Biochemist: The site on this nucleotidyltransferase from unclassified Desulfobacteraceae mixes greasy side chains, charges and polar backbone. How does an antibody Fv cover the grease without stranding the polar groups?

Target: MKRFLQKNREKILQLAYKHGASDVRVFDNPNPDHQNQIGFLVNLDQGRTLLDQGGLLMDLQELLNCEVYVFTEKGLKDDYRKRILKQAVVL

Starting Fv: VH: QVQLVESGGGVVQPGRSLRLSCAASGFTLSDYYMHWVRQAPGKGLEWVAIILSDGSEQYYADSVKGRFTISRDNSKNTLHLQMNSLRAEDTAIYYCARLNWPGLMPSFDDDKEVWGQGTTVTVSS VL: QSVLTQPPSVSEAPRQRVTISCSGSSSNSGRLPINWYQQFPGKAPKLLIYYNSNRPSGVSDRFSGSKSGTSASLAISGLQSEDEAYYYCAAFGDEDEPLVFGGGTKLTVL

Backbone model:
Amino acid sequence: MKRFLQKNREKILQLAYKHGASDVRVFDNPNPDHQNQIGFLVNLDQGRTLLDQGGLLMDLQELLNCEVYVFTEKGLKDDYRKRILKQAVVL
Amino acid sequence: QVQLVESGGGVVQPGRSLRLSCAASGFTLSDYYMHWVRQAPGKGLEWVAIILSDGSEQYYADSVKGRFTISRDNSKNTLHLQMNSLRAEDTAIYYCARLNWPGLMPSFDDDKEVWGQGTTVTVSS
Amino acid sequence: QSVLTQPPSVSEAPRQRVTISCSGSSSNSGRLPINWYQQFPGKAPKLLIYYNSNRPSGVSDRFSGSKSGTSASLAISGLQSEDEAYYYCAAFGDEDEPLVFGGGTKLTVL
Repeated sequence: MKRFLQKNREKILQLAYKHGASDVRVFDNPNPDHQNQIGFLVNLDQGRTLLDQGGLLMDLQELLNCEVYVFTEKGLKDDYRKRILKQAVVL
Repeated sequence: QVQLVESGGGVVQPGRSLRLSCAASGFTLSDYYMHWVRQAPGKGLEWVAIILSDGSEQYYADSVKGRFTISRDNSKNTLHLQMNSLRAEDTAIYYCARLNWPGLMPSFDDDKEVWGQGTTVTVSS
Repeated sequence: QSVLTQPPSVSEAPRQRVTISCSGSSSNSGRLPINWYQQFPGKAPKLLIYYNSNRPSGVSDRFSGSKSGTSASLAISGLQSEDEAYYYCAAFGDEDEPLVFGGGTKLTVL
């Protein structure tokens, strides 16, 4: 997983920029019942919306050919927020 | 038990307004994005609106933009849909829902979708 | 405008397997993760499958989902009379519409 992400790091960051997303972090186990998935935690620029978040998901899913989760800090609920922020690693 | 209960439906004439309410119990509404979904008689499901957990952003289906307003009162654990300028095609059962949004909302084992029983809105002359 | 296309109805004999298709456009709805819902008349929908193939806790393993390209499929094995219902696919994350439902499929168990 880490080598795969590093190989695609520049493309991932370019897609994030396209959708107004920054501070790209990755985390494991977005859905503990399923494998072959990657979680991304991003910050959206001012003026960007949930629709930009969905567009980033579509592009990352196509690039990486796996289940992709795209979360923002604002979108996380308190219990899950602590878990995700503790795990997330800057890409 | 986790539950959503809608209210405020009724029979109204075209051009009038109704306000739907949804009371949540068994979970904290402010932790979740919330939706309204409707179903016209004999028809399929149609998404209507979403509101973010803190109420900062709302999104609407094109068919209701400018006429409907979704809102929430997290202190009372309630969700609302203000429906103005009602039309015959707005006739439907309206569901309040907490949905599992694949890939965009945290999807953890103990988070399940919650749907209310619905409230009926009939718009007729 | 995003569209998800389902057959209006499918039917199959008890104990057999049936599949319900859901097709989206290559530009929008077909690119998105798919949920599947079961709805009995007069009842609210119930989530059966999320993100193409994941089963929520409490959903029978007789239900399975898959997606290939812009086409998704719900499979029901070991058909029972209690499976007669309407089935909807749904896609999320579209730039134009955050959520869209398919037209629904009525399943009849012969």

Structural biologist: The structures and binding effects here, however plausible, are computed rather than measured. Numbering is sequential along each chain; H: and L: mark the heavy and light chains, and target residues have no prefix. Each mutant faces the incumbent, the best design so far.

Biochemist: Take Y to R at position H:33, I to L at H:50, G to K at H:103 and L to W at H:104. The first two graze L50, H:G103 hydrogen-bonds backbone to backbone with V70, and H:L104 contacts Q53, G54 and L57. Do these swaps strengthen binding?

Structural biologist: No, predicted binding gets weaker. The pose shifts, the V70 bond disappears and H:W104 lies against Y69 and F71. The enlarged CDR-H3 loop probably no longer fits its old seat.

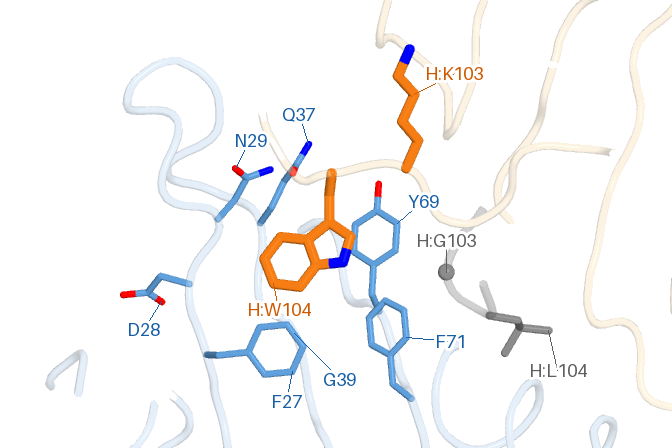
L to W at H:104 and G to K at H:103 near Y69 and F71, with old side chains gray, new ones orange and target residues blue. In every panel, a dashed line is a polar contact in that particular model; a bond that most other predictions lack is treated as absent in the text.

Biochemist: Suppose we have M to D at position H:105, which brushes F71, and P to I at L:33, which rests on L57. Is this a poorer binder?

Structural biologist: No, a better one in the prediction, so both swaps stay. Each keeps its neighbor, while H:E57 gains a hydrogen bond to the L50 backbone and H:Y59 one to T49. Isoleucine suits a leucine partner, but neither swap earns separate credit.

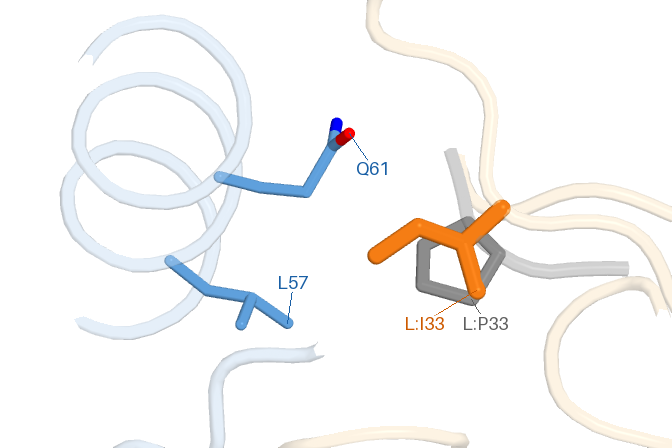
P to I at L:33, beside L57 and Q61.

Biochemist: Can you tell me how Y to F at position H:32, N to S at L:28 and I to F at L:33 affect binding? The originals hydrogen-bond to K77, skim M58 and contact L57, respectively.

Structural biologist: They are predicted to worsen it greatly. No reliable complex emerges, so a lost hydroxyl or crowding at L57 can only be guesses.

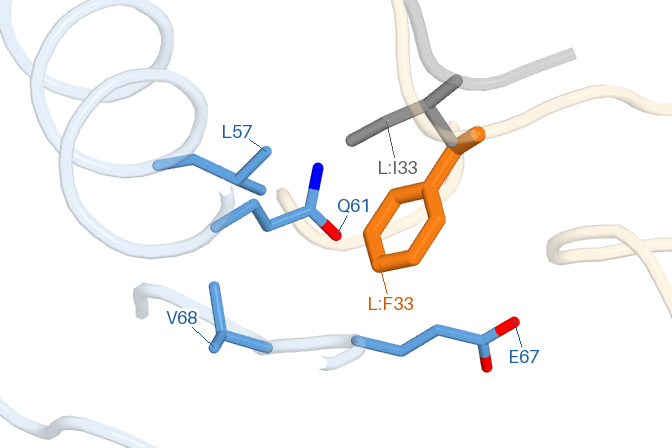
I to F at L:33, with L57, Q61, E67 and V68.

Biochemist: Quickly, do L to G at position H:104 and D to I at H:105 help? The leucine covers Q53, G54 and L57; the aspartate grazes F71.

Structural biologist: No, the modelled binding is worse. Glycine hardly reaches the target, isoleucine finds no stable partner, and H:G103 loses its V70 bond. The leucine may both cover the helix and steady the loop.

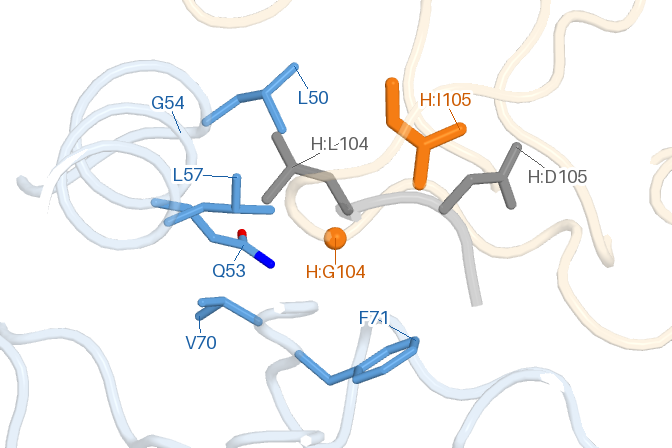
L to G at H:104 and D to I at H:105, near Q53, L57 and V70.

Biochemist: How would F to Y at position H:108, Y to F at L:51 and N to Q at L:54 fare? H:F108 contacts P30, F71, Y80 and I84. L:Y51 lies on E67 and hydrogen-bonds to the V68 backbone; L:N54 bonds to H34 and E67.

Structural biologist: Far worse than the incumbent, by prediction. Those hydrogen bonds all vanish, and H:Y108 trades F71 and I84 for N31 and Y69. Even conservative swaps seem costly when polar groups have specific partners.

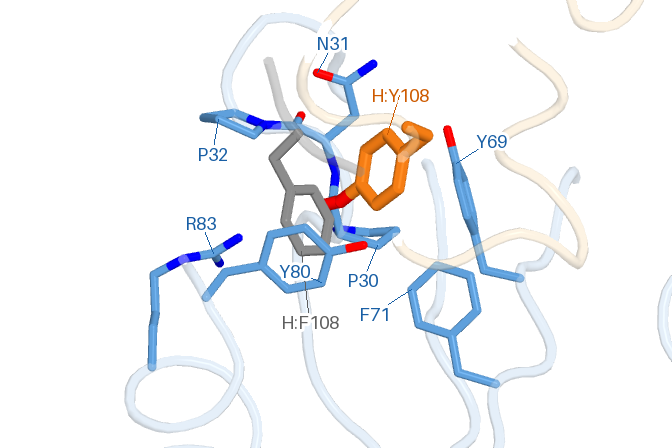
F to Y at H:108, among P30, N31, Y69 and Y80.

Biochemist: Consider N to Y at position H:100, L to I at H:104 and S to F at H:107. The asparagine has no lasting contact, the leucine covers Q53, G54 and L57, and the serine brushes K77. Does binding strengthen?

Structural biologist: Yes, predicted binding strengthens, making this the incumbent. H:I104 retains Q53 and L57, but the new rings only skim Y69, K77 and Y80, and H:D109 loses a salt bridge to K77. The contacts don't explain the gain.

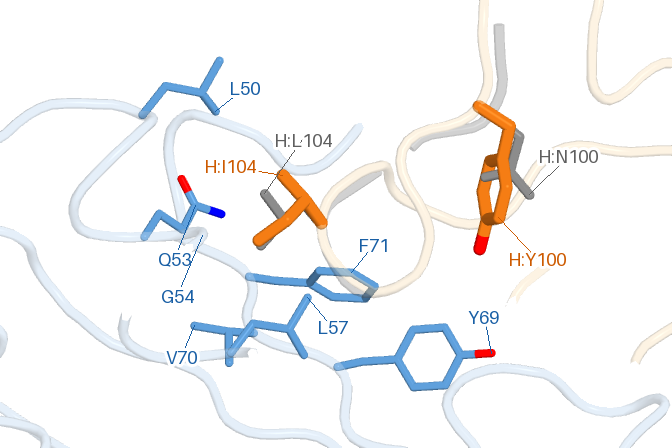
L to I at H:104 and N to Y at H:100, with Q53, L57 and Y69.

Biochemist: Suppose we add I to L at position H:104, P to S at H:106, K to E at H:112 and D to N at L:96. H:I104 contacts Q53 and L57, H:P106 contacts L76, and the others have no consistent partner. A poorer binder?

Structural biologist: No, a better one as modelled, and all four carry forward. H:L104 also reaches L50, and H:E112 forms a salt bridge with K77; H:S106 and L:N96 touch only lightly. H:D105 gains hydrogen bonds to Q53 and the backbones of V70 and T72. Removing proline may let the loop settle, and the charge reversal suits K77, though neither effect is isolated.

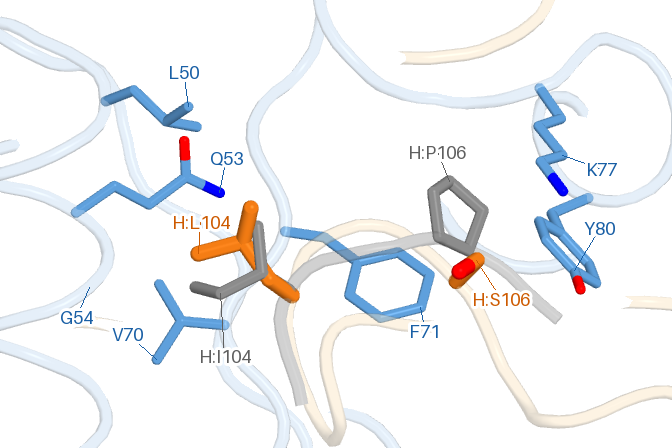
I to L at H:104 and P to S at H:106, near L50, Q53, F71 and Y80.

Biochemist: Do E to V at position H:57, F to S at L:92 and D to P at L:94 improve or worsen binding? H:E57 rests on T49 and bonds to the L50 backbone; the other two graze M58, and L:D94 also L51.

Structural biologist: They worsen predicted binding sharply. Valine keeps T49, but its side chain cannot hydrogen-bond. L:S92 loses contact and H:D105 loses its new bonds, suggesting that the disturbance spreads.

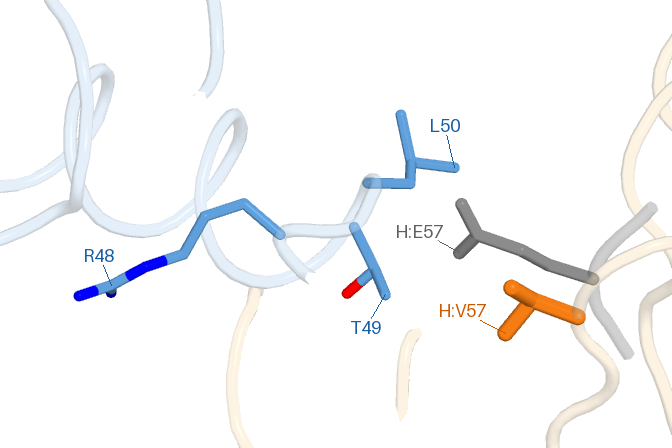
E to V at H:57, beside R48, T49 and L50.

Biochemist: Do Y to S at position H:33 and S to R at H:56 make it bind better? The tyrosine sits against L50, and the serine just reaches K74.

Structural biologist: No, it is expected to bind much worse. H:S33 loses L50, H:R56 puts positive charge beside K74, and H:E57 loses its backbone bond. Lost packing and repulsion could both contribute.

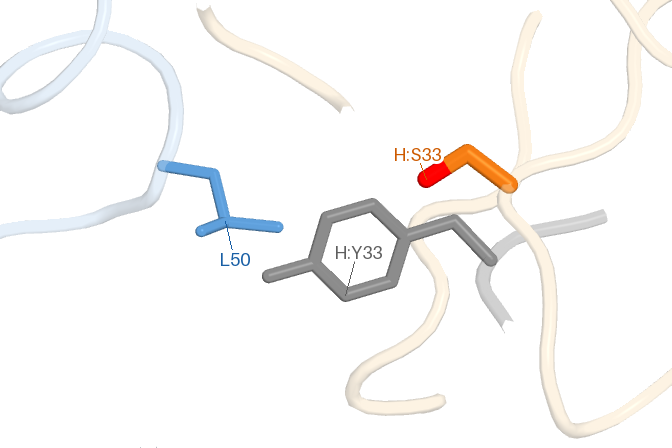
Y to S at H:33, with L50.

Biochemist: Were it to carry Y to R at position H:59, F to Y at H:107, Y to H at L:50 and Y to N at L:51, how would it fare? H:Y59 covers L50 and L51. H:F107 now nestles among F27, N29, P30, Y69, F71, Y80 and I84. L:Y50 bonds to H34, and L:Y51 to the V68 backbone.

Structural biologist: Likely far worse, going by the model. The pose moves, H:Y107 leaves the pocket for K77, H:R59 keeps only L51, and both light-chain bonds go. That largely nonpolar pocket may not accommodate a hydroxyl.

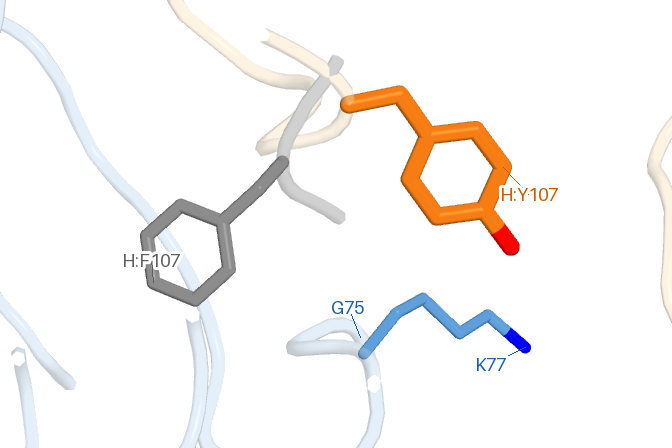
F to Y at H:107, near G75 and K77.

Biochemist: Do G to P at position H:103, R to H at L:31, L to Q at L:32 and Y to W at L:51 strengthen binding? H:G103 bonds to V70 and L:Y51 to V68. L:R31 engages G55, M58, Q61 and, through a salt bridge, D59; L:L32 skims M58 and Q61.

Structural biologist: No, computed binding gets much weaker. Proline has no amide hydrogen to donate, histidine merely rests on E62, glutamine loses contact, and tryptophan drops the V68 bond. Several polar anchors go together, which probably explains it.

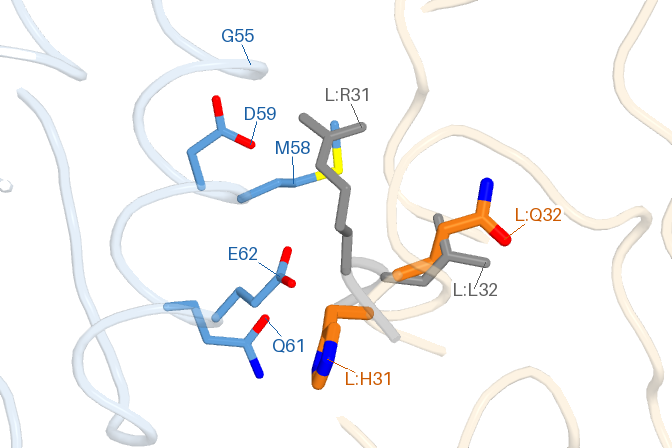
R to H at L:31 and L to Q at L:32, near M58, D59, Q61 and E62.

Biochemist: Suppose we have L to G at position H:104, G to N at L:30 and P to I at L:98. The leucine contacts L50, Q53 and L57, the glycine brushes Q61 and E62, and the proline meets L51. Is binding poorer?

Structural biologist: Yes, poorer in the prediction. L:I98 adds L50, but H:G104 makes only glancing contacts, and both H:G103 and H:D105 release V70. Again the leucine appears to support its neighbors' hydrogen bonds.

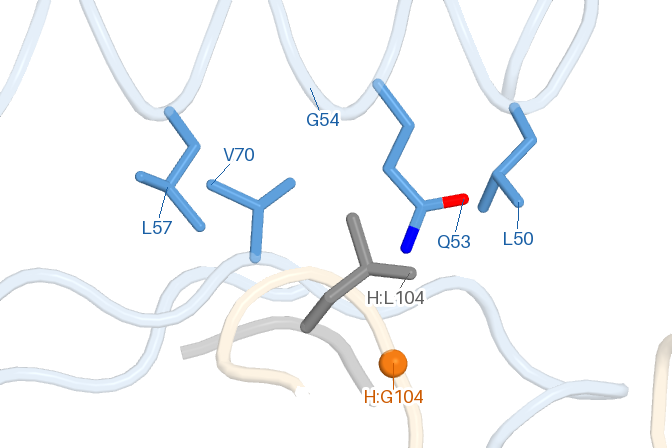
L to G at H:104, with L50, Q53, L57 and V70.

Biochemist: Can you tell me what Y to A at position H:59, Y to E at H:100 and G to F at H:103 do? The originals cover L50 and L51, graze Y69 and bond to V70, respectively.

Structural biologist: They markedly worsen modelled binding. Alanine loses both leucines, glutamate scarcely reaches K77, and H:F103 meets Q53 while the V70 bonds break. There may be no room for a side chain at H:103.

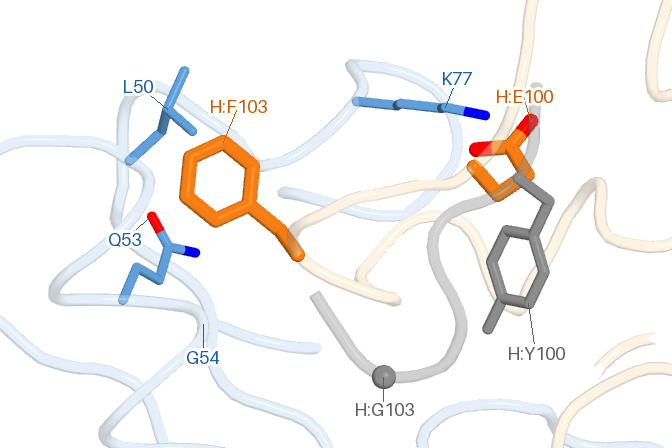
G to F at H:103 and Y to E at H:100, near Q53 and K77.

Biochemist: Quickly, do F to N at position H:107 and D to N at L:94 help? The ring fills the F71 and Y80 pocket; the aspartate skims L51 and M58.

Structural biologist: No, predicted binding falls steeply. H:N107 contacts only K77, and H:D105 loses its Q53, V70 and T72 bonds. L:N94 changes little, so the vacated pocket is the likelier cause.

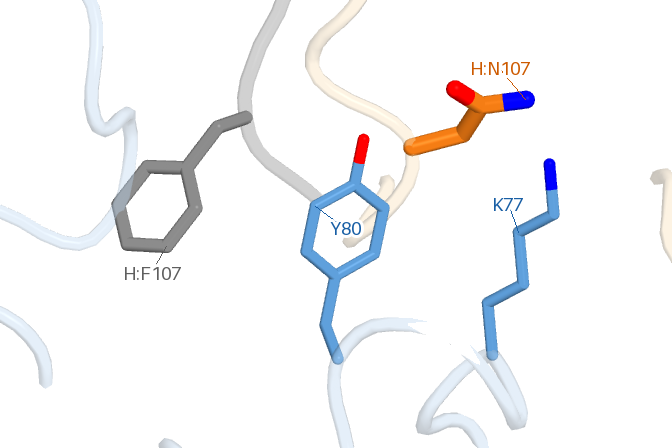
F to N at H:107, with K77 and Y80.

Biochemist: How would Y to V at position H:59, L to A at H:104, G to Q at L:30 and L to V at L:32 compare? H:Y59 covers L50 and L51, H:L104 meets L50, Q53 and L57, and the light-chain pair both brush Q61.

Structural biologist: Far below the incumbent, as computed. The pose shifts, H:V59 keeps only L50, H:A104 just grazes F71 and G75, and the V70 bonds disappear. The smaller side chains probably cannot span the helical surface.

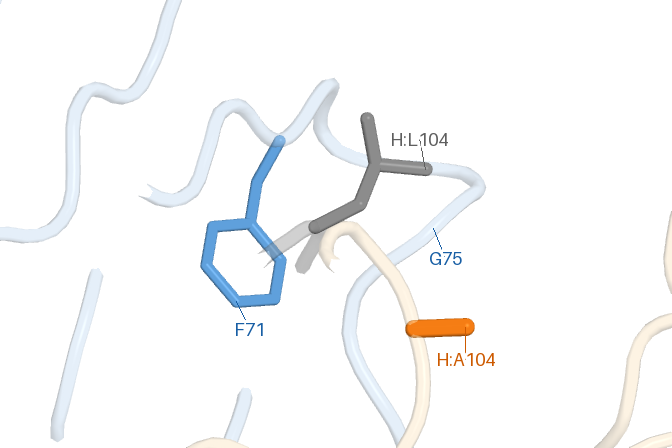
L to A at H:104, near F71 and G75.

Biochemist: Which design comes out best, and what does this target want?

Structural biologist: The seventh mutant, predicted to bind far better than the start, with a confidently modelled interface. It keeps H:Y100, H:D105, H:S106, H:F107, H:E112, L:I33 and L:N96.

Final Fv: VH: QVQLVESGGGVVQPGRSLRLSCAASGFTLSDYYMHWVRQAPGKGLEWVAIILSDGSEQYYADSVKGRFTISRDNSKNTLHLQMNSLRAEDTAIYYCARLYWPGLDSFFDDDEEVWGQGTTVTVSS VL: QSVLTQPPSVSEAPRQRVTISCSGSSSNSGRLIINWYQQFPGKAPKLLIYYNSNRPSGVSDRFSGSKSGTSASLAISGLQSEDEAYYYCAAFGDENEPLVFGGGTKLTVL

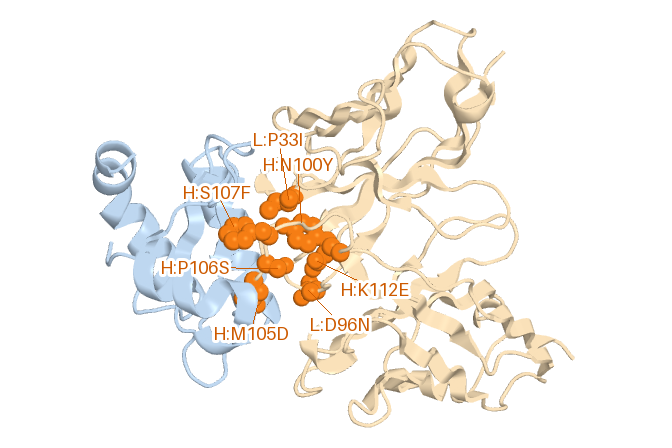
The final complex, with the target pale blue, the binder pale orange and side chains differing from the start as orange spheres.

Structural biologist: The predictions favor phenylalanine at H:107 in the pocket around F71 and Y80, a bulky aliphatic residue at H:104 against Q53 and L57, and tyrosines at H:33 and H:59 over L50. They favor glycine at H:103 and aspartate at H:105 for bonding to V70, with H:E57, L:Y50, L:Y51 and L:N54 supplying further hydrogen bonds. Charges should complement the target: H:D54 with K74, H:E112 with K77 and L:R31 with D59.

Since the swaps came in groups, single-position lessons remain inferences. Still, the predictions argue against a side chain at H:103, shrinking H:59 or H:104, polar groups at H:107, replacing the tyrosine at L:51 and placing positive charge beside K74.